Designing a minibinder against a bacterial STAS/SEC14 domain-containing protein

How does a small helical protein cover an oily, uneven surface? This site on a bacterial STAS/SEC14 domain-containing protein is rich in tryptophan, phenylalanine and leucine, with an aspartate and an arginine among them. A binder has to fit around bulky rings while accommodating both charges.

Target: MITTDHRANLVTVAVFGEFTLPDYKEFEELVNYKVKFEGSVNLLIDLREMAGFTLDVAWEEIKFSRQHAHDFGRIAVLTEDQWMTWSAWVSQLFVDAEVLVFHDEAEARAWLEAEEEAAR

Starting binder: SRVEKEMREIFDKAISAARKSPEEILEFLMEFYKDLLTLIRNNNVSEEEKEFAKSLVEEIFEKFLEILKEAREANQ

Folding the sequences together gives this model.
Amino acid sequence: MITTDHRANLVTVAVFGEFTLPDYKEFEELVNYKVKFEGSVNLLIDLREMAGFTLDVAWEEIKFSRQHAHDFGRIAVLTEDQWMTWSAWVSQLFVDAEVLVFHDEAEARAWLEAEEEAAR
Amino acid sequence: SRVEKEMREIFDKAISAARKSPEEILEFLMEFYKDLLTLIRNNNVSEEEKEFAKSLVEEIFEKFLEILKEAREANQ
Repeated sequence: MITTDHRANLVTVAVFGEFTLPDYKEFEELVNYKVKFEGSVNLLIDLREMAGFTLDVAWEEIKFSRQHAHDFGRIAVLTEDQWMTWSAWVSQLFVDAEVLVFHDEAEARAWLEAEEEAAR
Repeated sequence: SRVEKEMREIFDKAISAARKSPEEILEFLMEFYKDLLTLIRNNNVSEEEKEFAKSLVEEIFEKFLEILKEAREANQ
């Protein structure tokens, strides 16, 4: 299950439990919409409550990242995991964006807001 | 190139592991990707070598999906 939110050029997604392919497709539709109207998009990806994901979701993330290799400014990944998440790893190879991992939501949002102001 | 040969070696190791233990395939995928990124970071890779790495990532997904399908059919 996911929840999503968007404002200006920021898209936020939070994952609860299993990150399913229908959930990922919902996220893709929102990002595609925002990229079309904003040109460049920042992401907040909250994985603190994610229990896992499947191989087909991981593959879909690769394909999506390749489609939008230059459409992201900053990507903040919010996690409790000692390992970098799959999304941060994919972004490092496939996406030309600044990617940081955070444990604190307020810090992640402050970082994303600073980029929004600079982009003006 | 030498780096591309090392990338292929990491790929082949992951394929072999996935065939032996398909139930752990996601763990082998993550280990493959981590090893690949480490190799890229520790070397001054060319744009061609980076594209080769991307192609290996795409290939491993296709192979891993085939391995999972075969494992599920064999379990029938």

The 76-residue binder meets the site with helices 2 and 3. Each design adds mutations to the best design so far, and the target never changes. All structures and binding effects here are model predictions, not experimental findings.

1. Problem: Leu37, on helix 2, rests against target Trp89. Does Leu37Ile leave predicted binding intact? Solution: Yes, and it improves it greatly, so the mutation is kept. Ile37 touches target Trp86, Trp89 and Val90, while binder Tyr33 gives up its hydrogen bond to the Trp89 backbone and meets target Ser87. Branching nearer the backbone may seat the helix better.

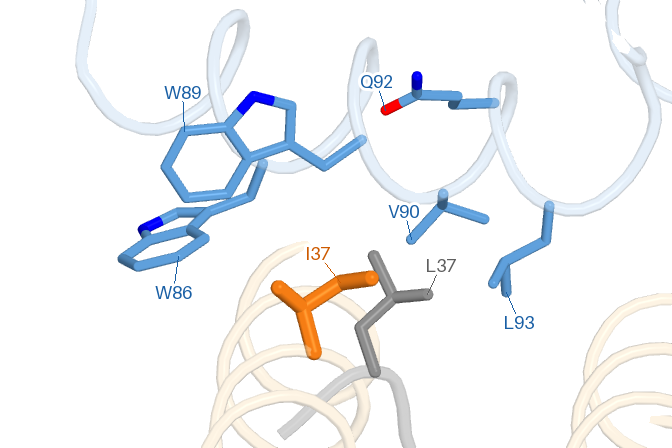
Leu37Ile, with the old side chain gray, the new one orange, and target residues including Trp86, Trp89 and Val90 blue. Here and below, any dashes link polar atoms that lie close in one sampled model; the description keeps to bonds found in a majority of the models.

2. Problem: Met30 touches target Phe53 and Trp83, Tyr33 target Ser87 and Val90, and Lys54 target Leu93 and Phe94; Glu62 has no steady partner. True or false: Met30Leu, Tyr33Leu, Lys54Val and Glu62Leu weaken predicted binding. Solution: True, severely. The binder can no longer be placed reliably. Shortening three contacting side chains may leave gaps, but no single mutation can be blamed.

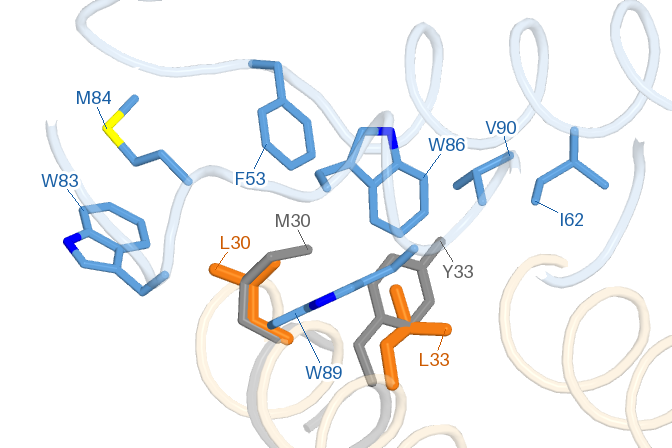
Tyr33Leu and Met30Leu near target Phe53, Trp83, Trp86 and Val90.

3. Problem: On helix 3, Lys50 touches target Leu93, Phe61 target Leu55, Ala58, Trp59 and Ile62, and Leu65 target Leu55. True or false: with Lys50Gly, Phe61Ile, Glu62Asp and Leu65Pro, the binder is no longer expected to bind as well. Solution: True, it fares far worse. No dependable binding arrangement emerges. Proline and glycine may destabilize the helix, and isoleucine removes a central ring.

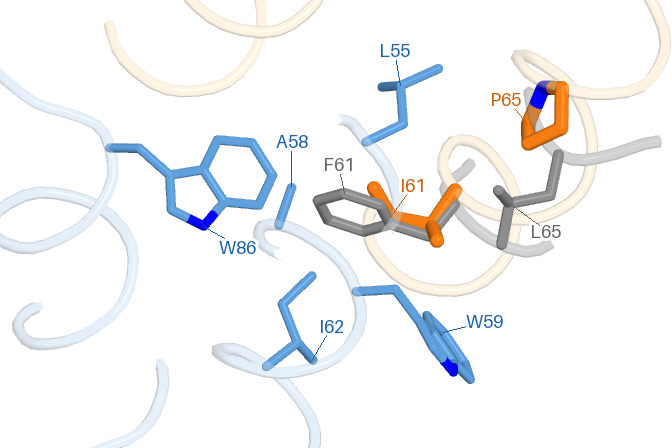
Phe61Ile and Leu65Pro near target Leu55, Ala58, Trp59 and Ile62.

4. Problem: Leu68, late in helix 3, touches target Leu55. Does Leu68Arg leave modelled binding intact? Solution: Yes, and it improves it; the mutation is carried forward. Arg68 forms a salt bridge with target Asp56. At this end of the site, pairing charges seems worth more than a purely oily contact.

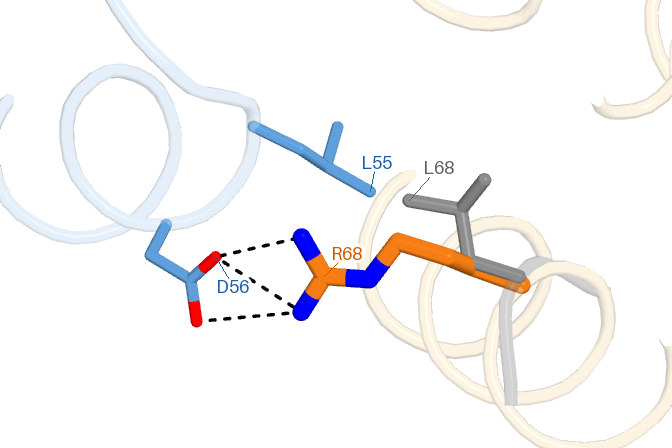
Leu68Arg beside target Leu55 and Asp56.

5. Problem: Val57, on helix 3, sits among target Ile62, Val90 and Phe94. True or false: Val57Ile makes a weaker predicted binder. Solution: False; predicted binding barely shifts, and valine stays. Isoleucine meets the same residues, so its extra carbon appears to fit without adding anything.

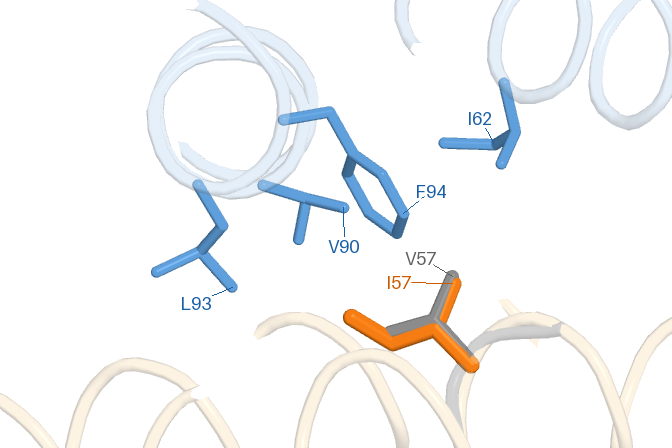
Val57Ile among target Ile62, Val90, Leu93 and Phe94.

6. Problem: Tyr33, on helix 2, lies against target Ser87 and Val90. True or false: with Tyr33Phe, computed binding no longer matches the best design so far. Solution: True, it falls short. Phe33 touches target Trp86 and Trp89 instead. The hydroxyl may help position the ring, although no hydrogen bond to the target accounts for this.

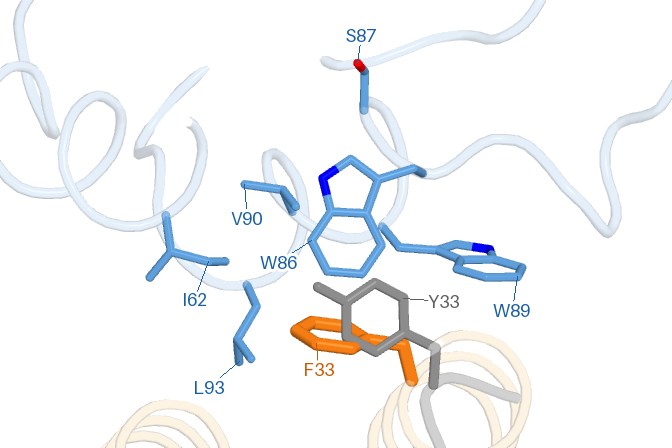
Tyr33Phe near target Trp86, Ser87, Trp89 and Val90.

7. Problem: Glu31, on helix 2, leans on target Trp83. Does Glu31Asp leave predicted binding intact? Solution: Yes, essentially untouched, and glutamate stays. The shorter aspartate keeps the charge but only grazes that ring, suggesting that the contact contributes little.

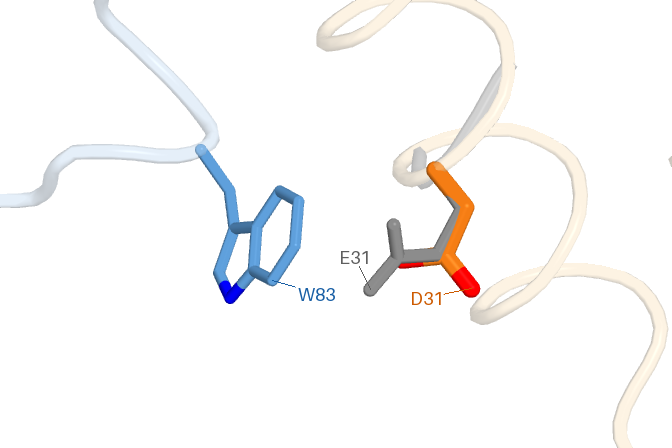
Glu31Asp beside target Trp83.

8. Problem: Leu26 touches target Phe53, Thr54 and Leu55, and Lys54 target Leu93 and Phe94. Glu58 meets target Trp59 and Phe94 and pairs with target Arg66, while Phe61 covers the patch around target Ala58. True or false: Leu26Ile, Lys54Tyr, Glu58Trp and Phe61Trp weaken predicted binding. Solution: True, by a wide margin. The binder's placement becomes uncertain. Three bulkier side chains on one face of helix 3 may overcrowd the interface.

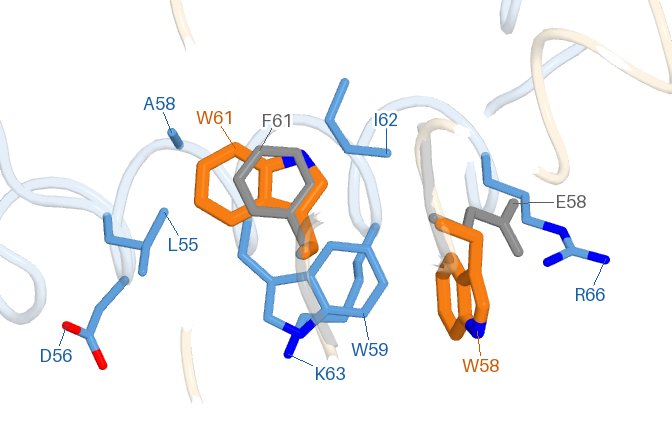
Phe61Trp and Glu58Trp, laid onto the earlier design's pose, near target Leu55, Trp59, Ile62 and Arg66.

9. Problem: Ile25 grazes target Leu55, Leu26 spans target Phe53 to Leu55, Lys34 touches target Trp86, and Phe61 covers the patch around target Ala58. True or false: with Ile25Val, Leu26Gln, Lys34Leu and Phe61Val, the binder is no longer predicted to bind as well. Solution: True, it does much worse. No reliable complex emerges. Losing the ring at 61 and making 26 polar are plausible causes, though neither is isolated.

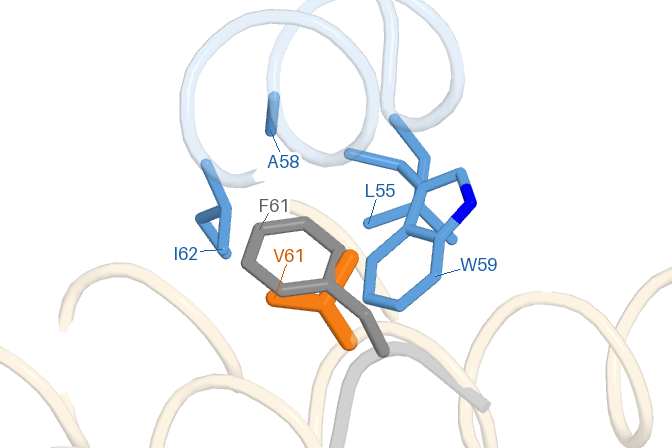
Phe61Val near target Leu55, Ala58, Trp59 and Ile62.

10. Problem: Lys34, on helix 2, lies along target Trp86. Does Lys34Arg leave modelled binding intact? Solution: Yes, virtually unchanged, and lysine stays. Arginine reaches target Trp83 as well as Trp86. Either long, positive side chain seems to suit these rings, and the extra contact brings no clear benefit.

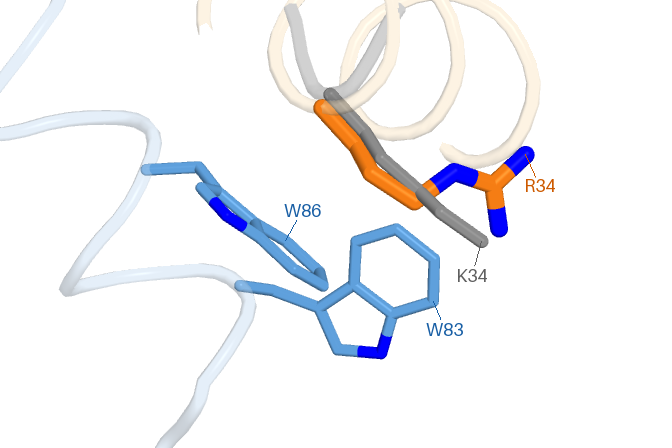
Lys34Arg beside target Trp83 and Trp86.

11. Problem: Glu31 touches target Trp83, Tyr33 target Ser87 and Val90, Arg41 target Trp89, and Phe64 target Leu55. True or false: Glu31Asn, Tyr33Ala, Arg41Leu and Phe64Tyr make a weaker predicted binder. Solution: True, the predicted binding weakens. Asn31 and Leu41 lack steady contacts, Ala33 meets target Trp86 and Trp89, and Tyr64 keeps target Leu55. Other helix 2 contacts rearrange, perhaps because the helix settles into the space Tyr33 leaves.

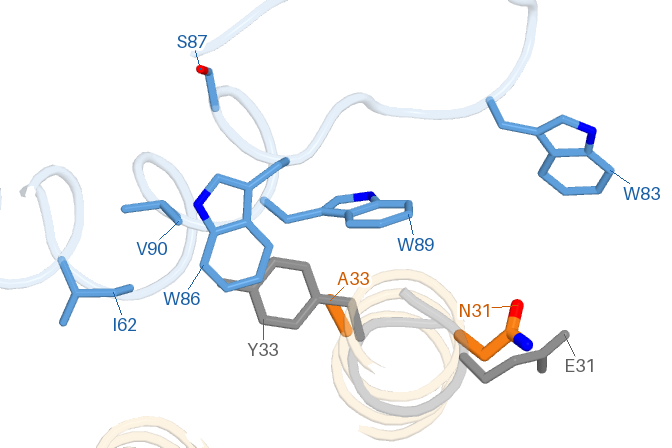
Tyr33Ala and Glu31Asn near target Trp83, Trp86, Ser87 and Trp89.

12. Problem: Lys13, on helix 1, has no steady partner. Tyr33 touches target Ser87 and Val90, Lys34 target Trp86, and Glu58 target Trp59, Arg66 and Phe94. Do Lys13Arg, Tyr33Phe, Lys34Arg and Glu58Leu leave predicted binding intact? Solution: No, they impair it. Phe33 keeps only target Val90, and Leu58 retains its neighbours without the salt bridge. Tyr33Phe is a likely contributor, since it is also unfavourable alone.

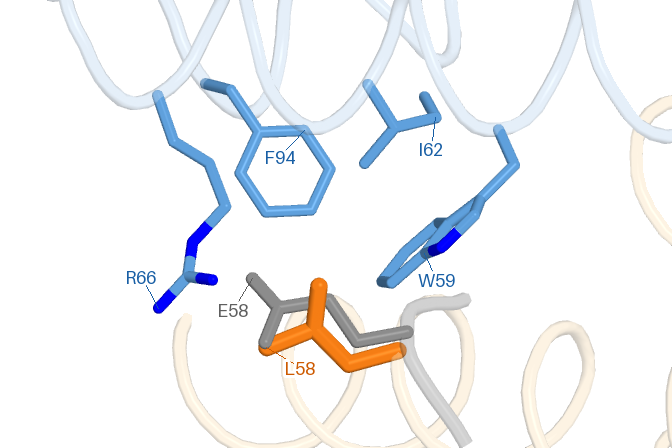
Glu58Leu near target Trp59, Ile62, Arg66 and Phe94.

13. Problem: Leu65, on helix 3, touches target Leu55 and Trp59. True or false: Leu65Phe weakens computed binding. Solution: False; it hardly moves, and leucine stays. Phe65 keeps both partners and adds target Asp56. Preserving the oily contacts probably matters more than setting a ring beside a carboxylate.

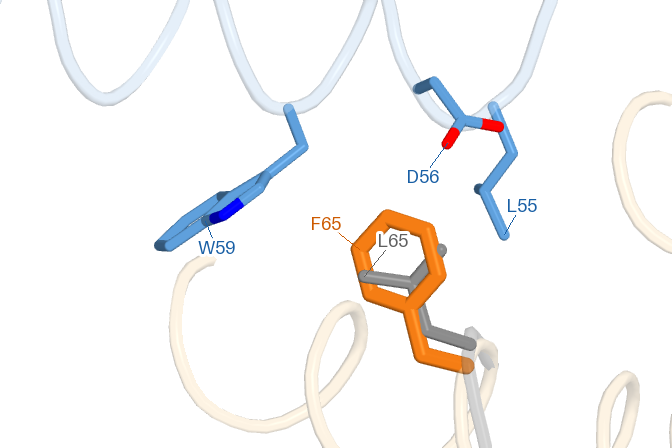
Leu65Phe beside target Leu55, Asp56 and Trp59.

14. Problem: Lys54, on helix 3, stretches across target Leu93 and Phe94. True or false: with Lys54Phe, predicted binding no longer matches the best design so far. Solution: True, it drops sharply. Phe54 keeps both partners and reaches target Arg66, but binder Glu58 stops packing against that arginine, and binder Ile37 and Val57 lose target Val90. The rigid ring may wedge the surfaces apart where flexible lysine adapts.

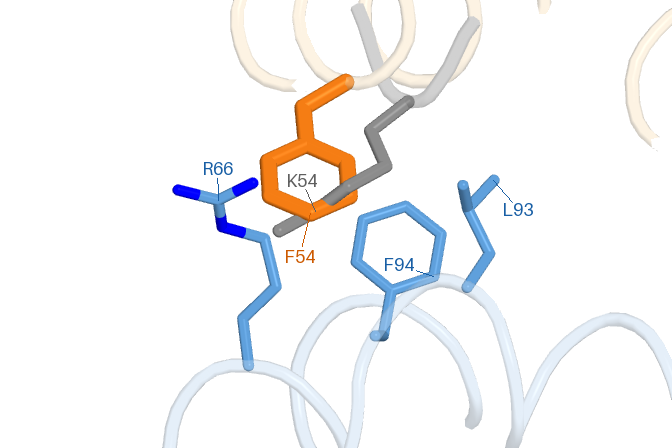
Lys54Phe near target Arg66, Leu93 and Phe94.

15. Problem: Leu65 rests on target Leu55 and Trp59. Does Leu65Trp leave modelled binding intact? Solution: No, it impairs it. Trp65 keeps target Trp59 and forms a hydrogen bond to target Asp56, but loses target Leu55. The new bond apparently cannot repay the oily contact that leucine and phenylalanine both make.

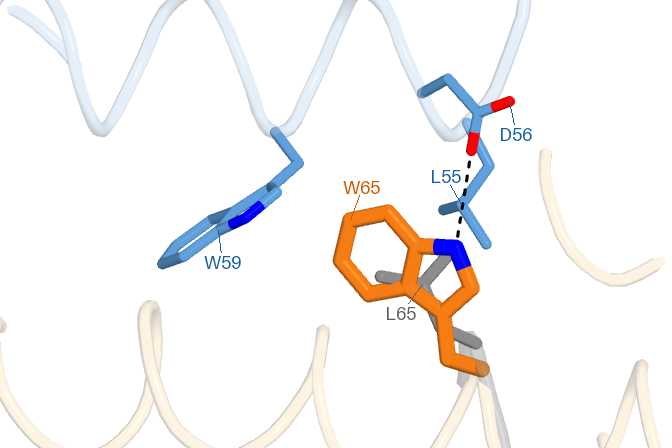
Leu65Trp beside target Leu55, Asp56 and Trp59.

16. Problem: Glu27 and Thr38 on helix 2, and Ser46 in a loop, make no steady target contact. Glu58 touches target Trp59 and Phe94 and pairs with target Arg66. True or false: Glu27Phe, Thr38Leu, Ser46Thr and Glu58Ile weaken predicted binding. Solution: False, it strengthens, and all four are kept. Phe27 meets target Trp83, Leu38 meets target Trp86, and Thr46 stays unengaged. Ile58 keeps the same neighbours without the salt bridge, and binder Ile37 gains contact with target Trp86 and Leu93. Wider cover of the tryptophans may explain the gain, but the credit belongs to the group.

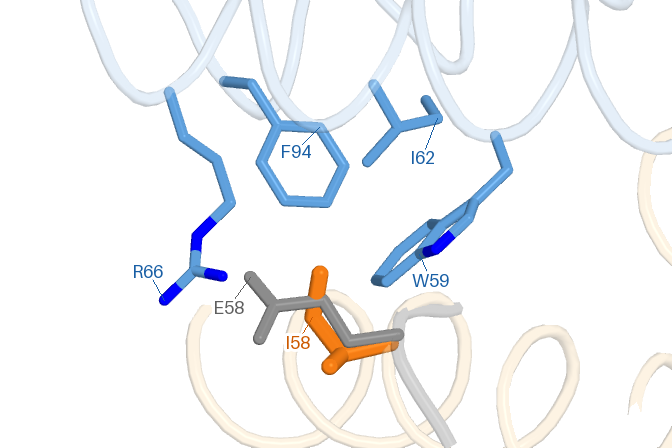
Glu58Ile near target Trp59, Ile62, Arg66 and Phe94.

17. Problem: Leu65 still touches target Leu55 and Trp59. True or false: with Leu65Ile, the binder is no longer expected to bind as well. Solution: False; it does about as well, and leucine stays. Isoleucine keeps both contacts, so branching seems unimportant here.

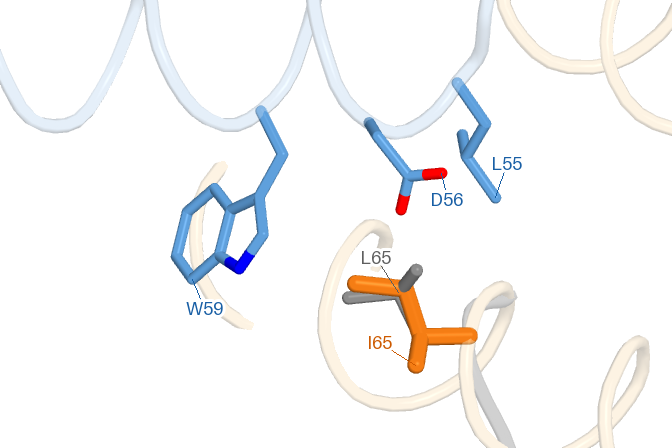
Leu65Ile beside target Leu55, Asp56 and Trp59.

18. Problem: Val57 nestles among target Ile62, Val90 and Phe94. Does Val57Ala leave predicted binding intact? Solution: No, it impairs it greatly. Alanine reaches only target Phe94, and binder Tyr33 leaves target Ser87 for Ile62 and Trp86. Removing two methyl groups probably opens a cavity that disturbs the neighbouring packing.

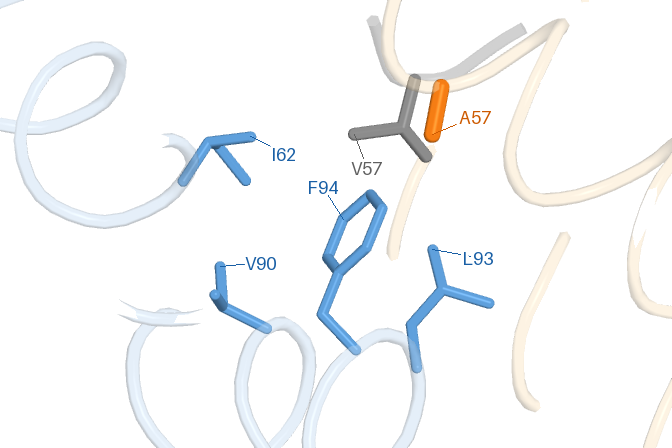
Val57Ala among target Ile62, Val90, Leu93 and Phe94.

19. Problem: Ile40, on helix 2, touches target Leu93. True or false: Ile40Val weakens computed binding. Solution: False; it barely shifts, and isoleucine stays. Valine only brushes that leucine, suggesting that this contact is a minor one.

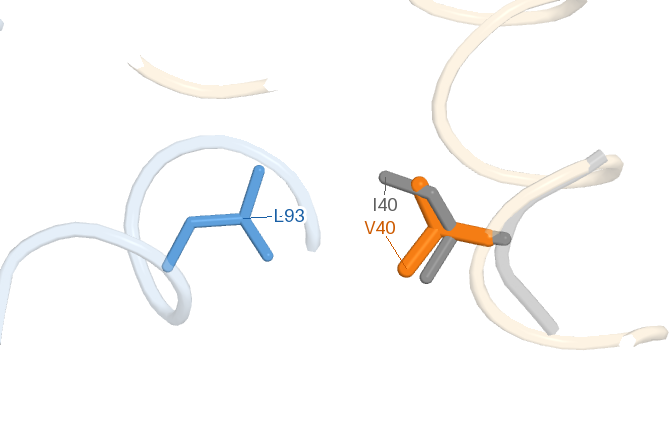
Ile40Val beside target Leu93.

The best design overall is design 16, which carries Glu27Phe, Leu37Ile, Thr38Leu, Ser46Thr, Glu58Ile and Leu68Arg. Its interface is modelled with confidence, and it is predicted to bind far better than the starting binder.

Final binder: SRVEKEMREIFDKAISAARKSPEEILFFLMEFYKDLILLIRNNNVTEEEKEFAKSLVIEIFEKFLEIRKEAREANQ

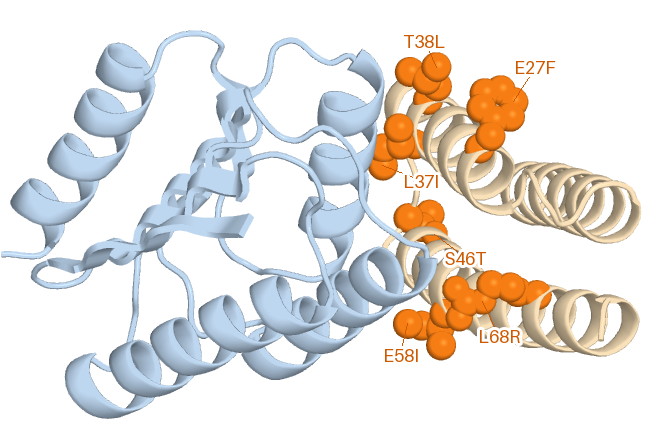
The final complex, with the target pale blue, the binder pale orange, and side chains that differ from the start as orange spheres.

What does this target want from a binder? On helix 2, the predictions favor isoleucine at 37 against target Trp86, Trp89 and Val90, and tyrosine at 33 against target Ser87 and Val90. Phenylalanine at 27 and leucine at 38 extend the cover over the target's tryptophans, though they are supported only as part of a group.

On helix 3, the predictions favor valine or isoleucine at 57, flexible lysine at 54, and arginine at 68 to pair with target Asp56. Position 65 accepts leucine, isoleucine or phenylalanine, all of which reach target Leu55. Phe61 looks central, although it is only ever replaced alongside other residues. The salt bridge from 58 to target Arg66 appears dispensable, and conservative changes at binder positions 31, 34 and 40 matter little.

The predictions argue against shrinking 57 to alanine, replacing Tyr33, or placing a ring at 54 or tryptophan at 65. Proline and glycine within helix 3 also look risky. Oily as this site is, the models favor side chains that fit its shape over those that simply add bulk.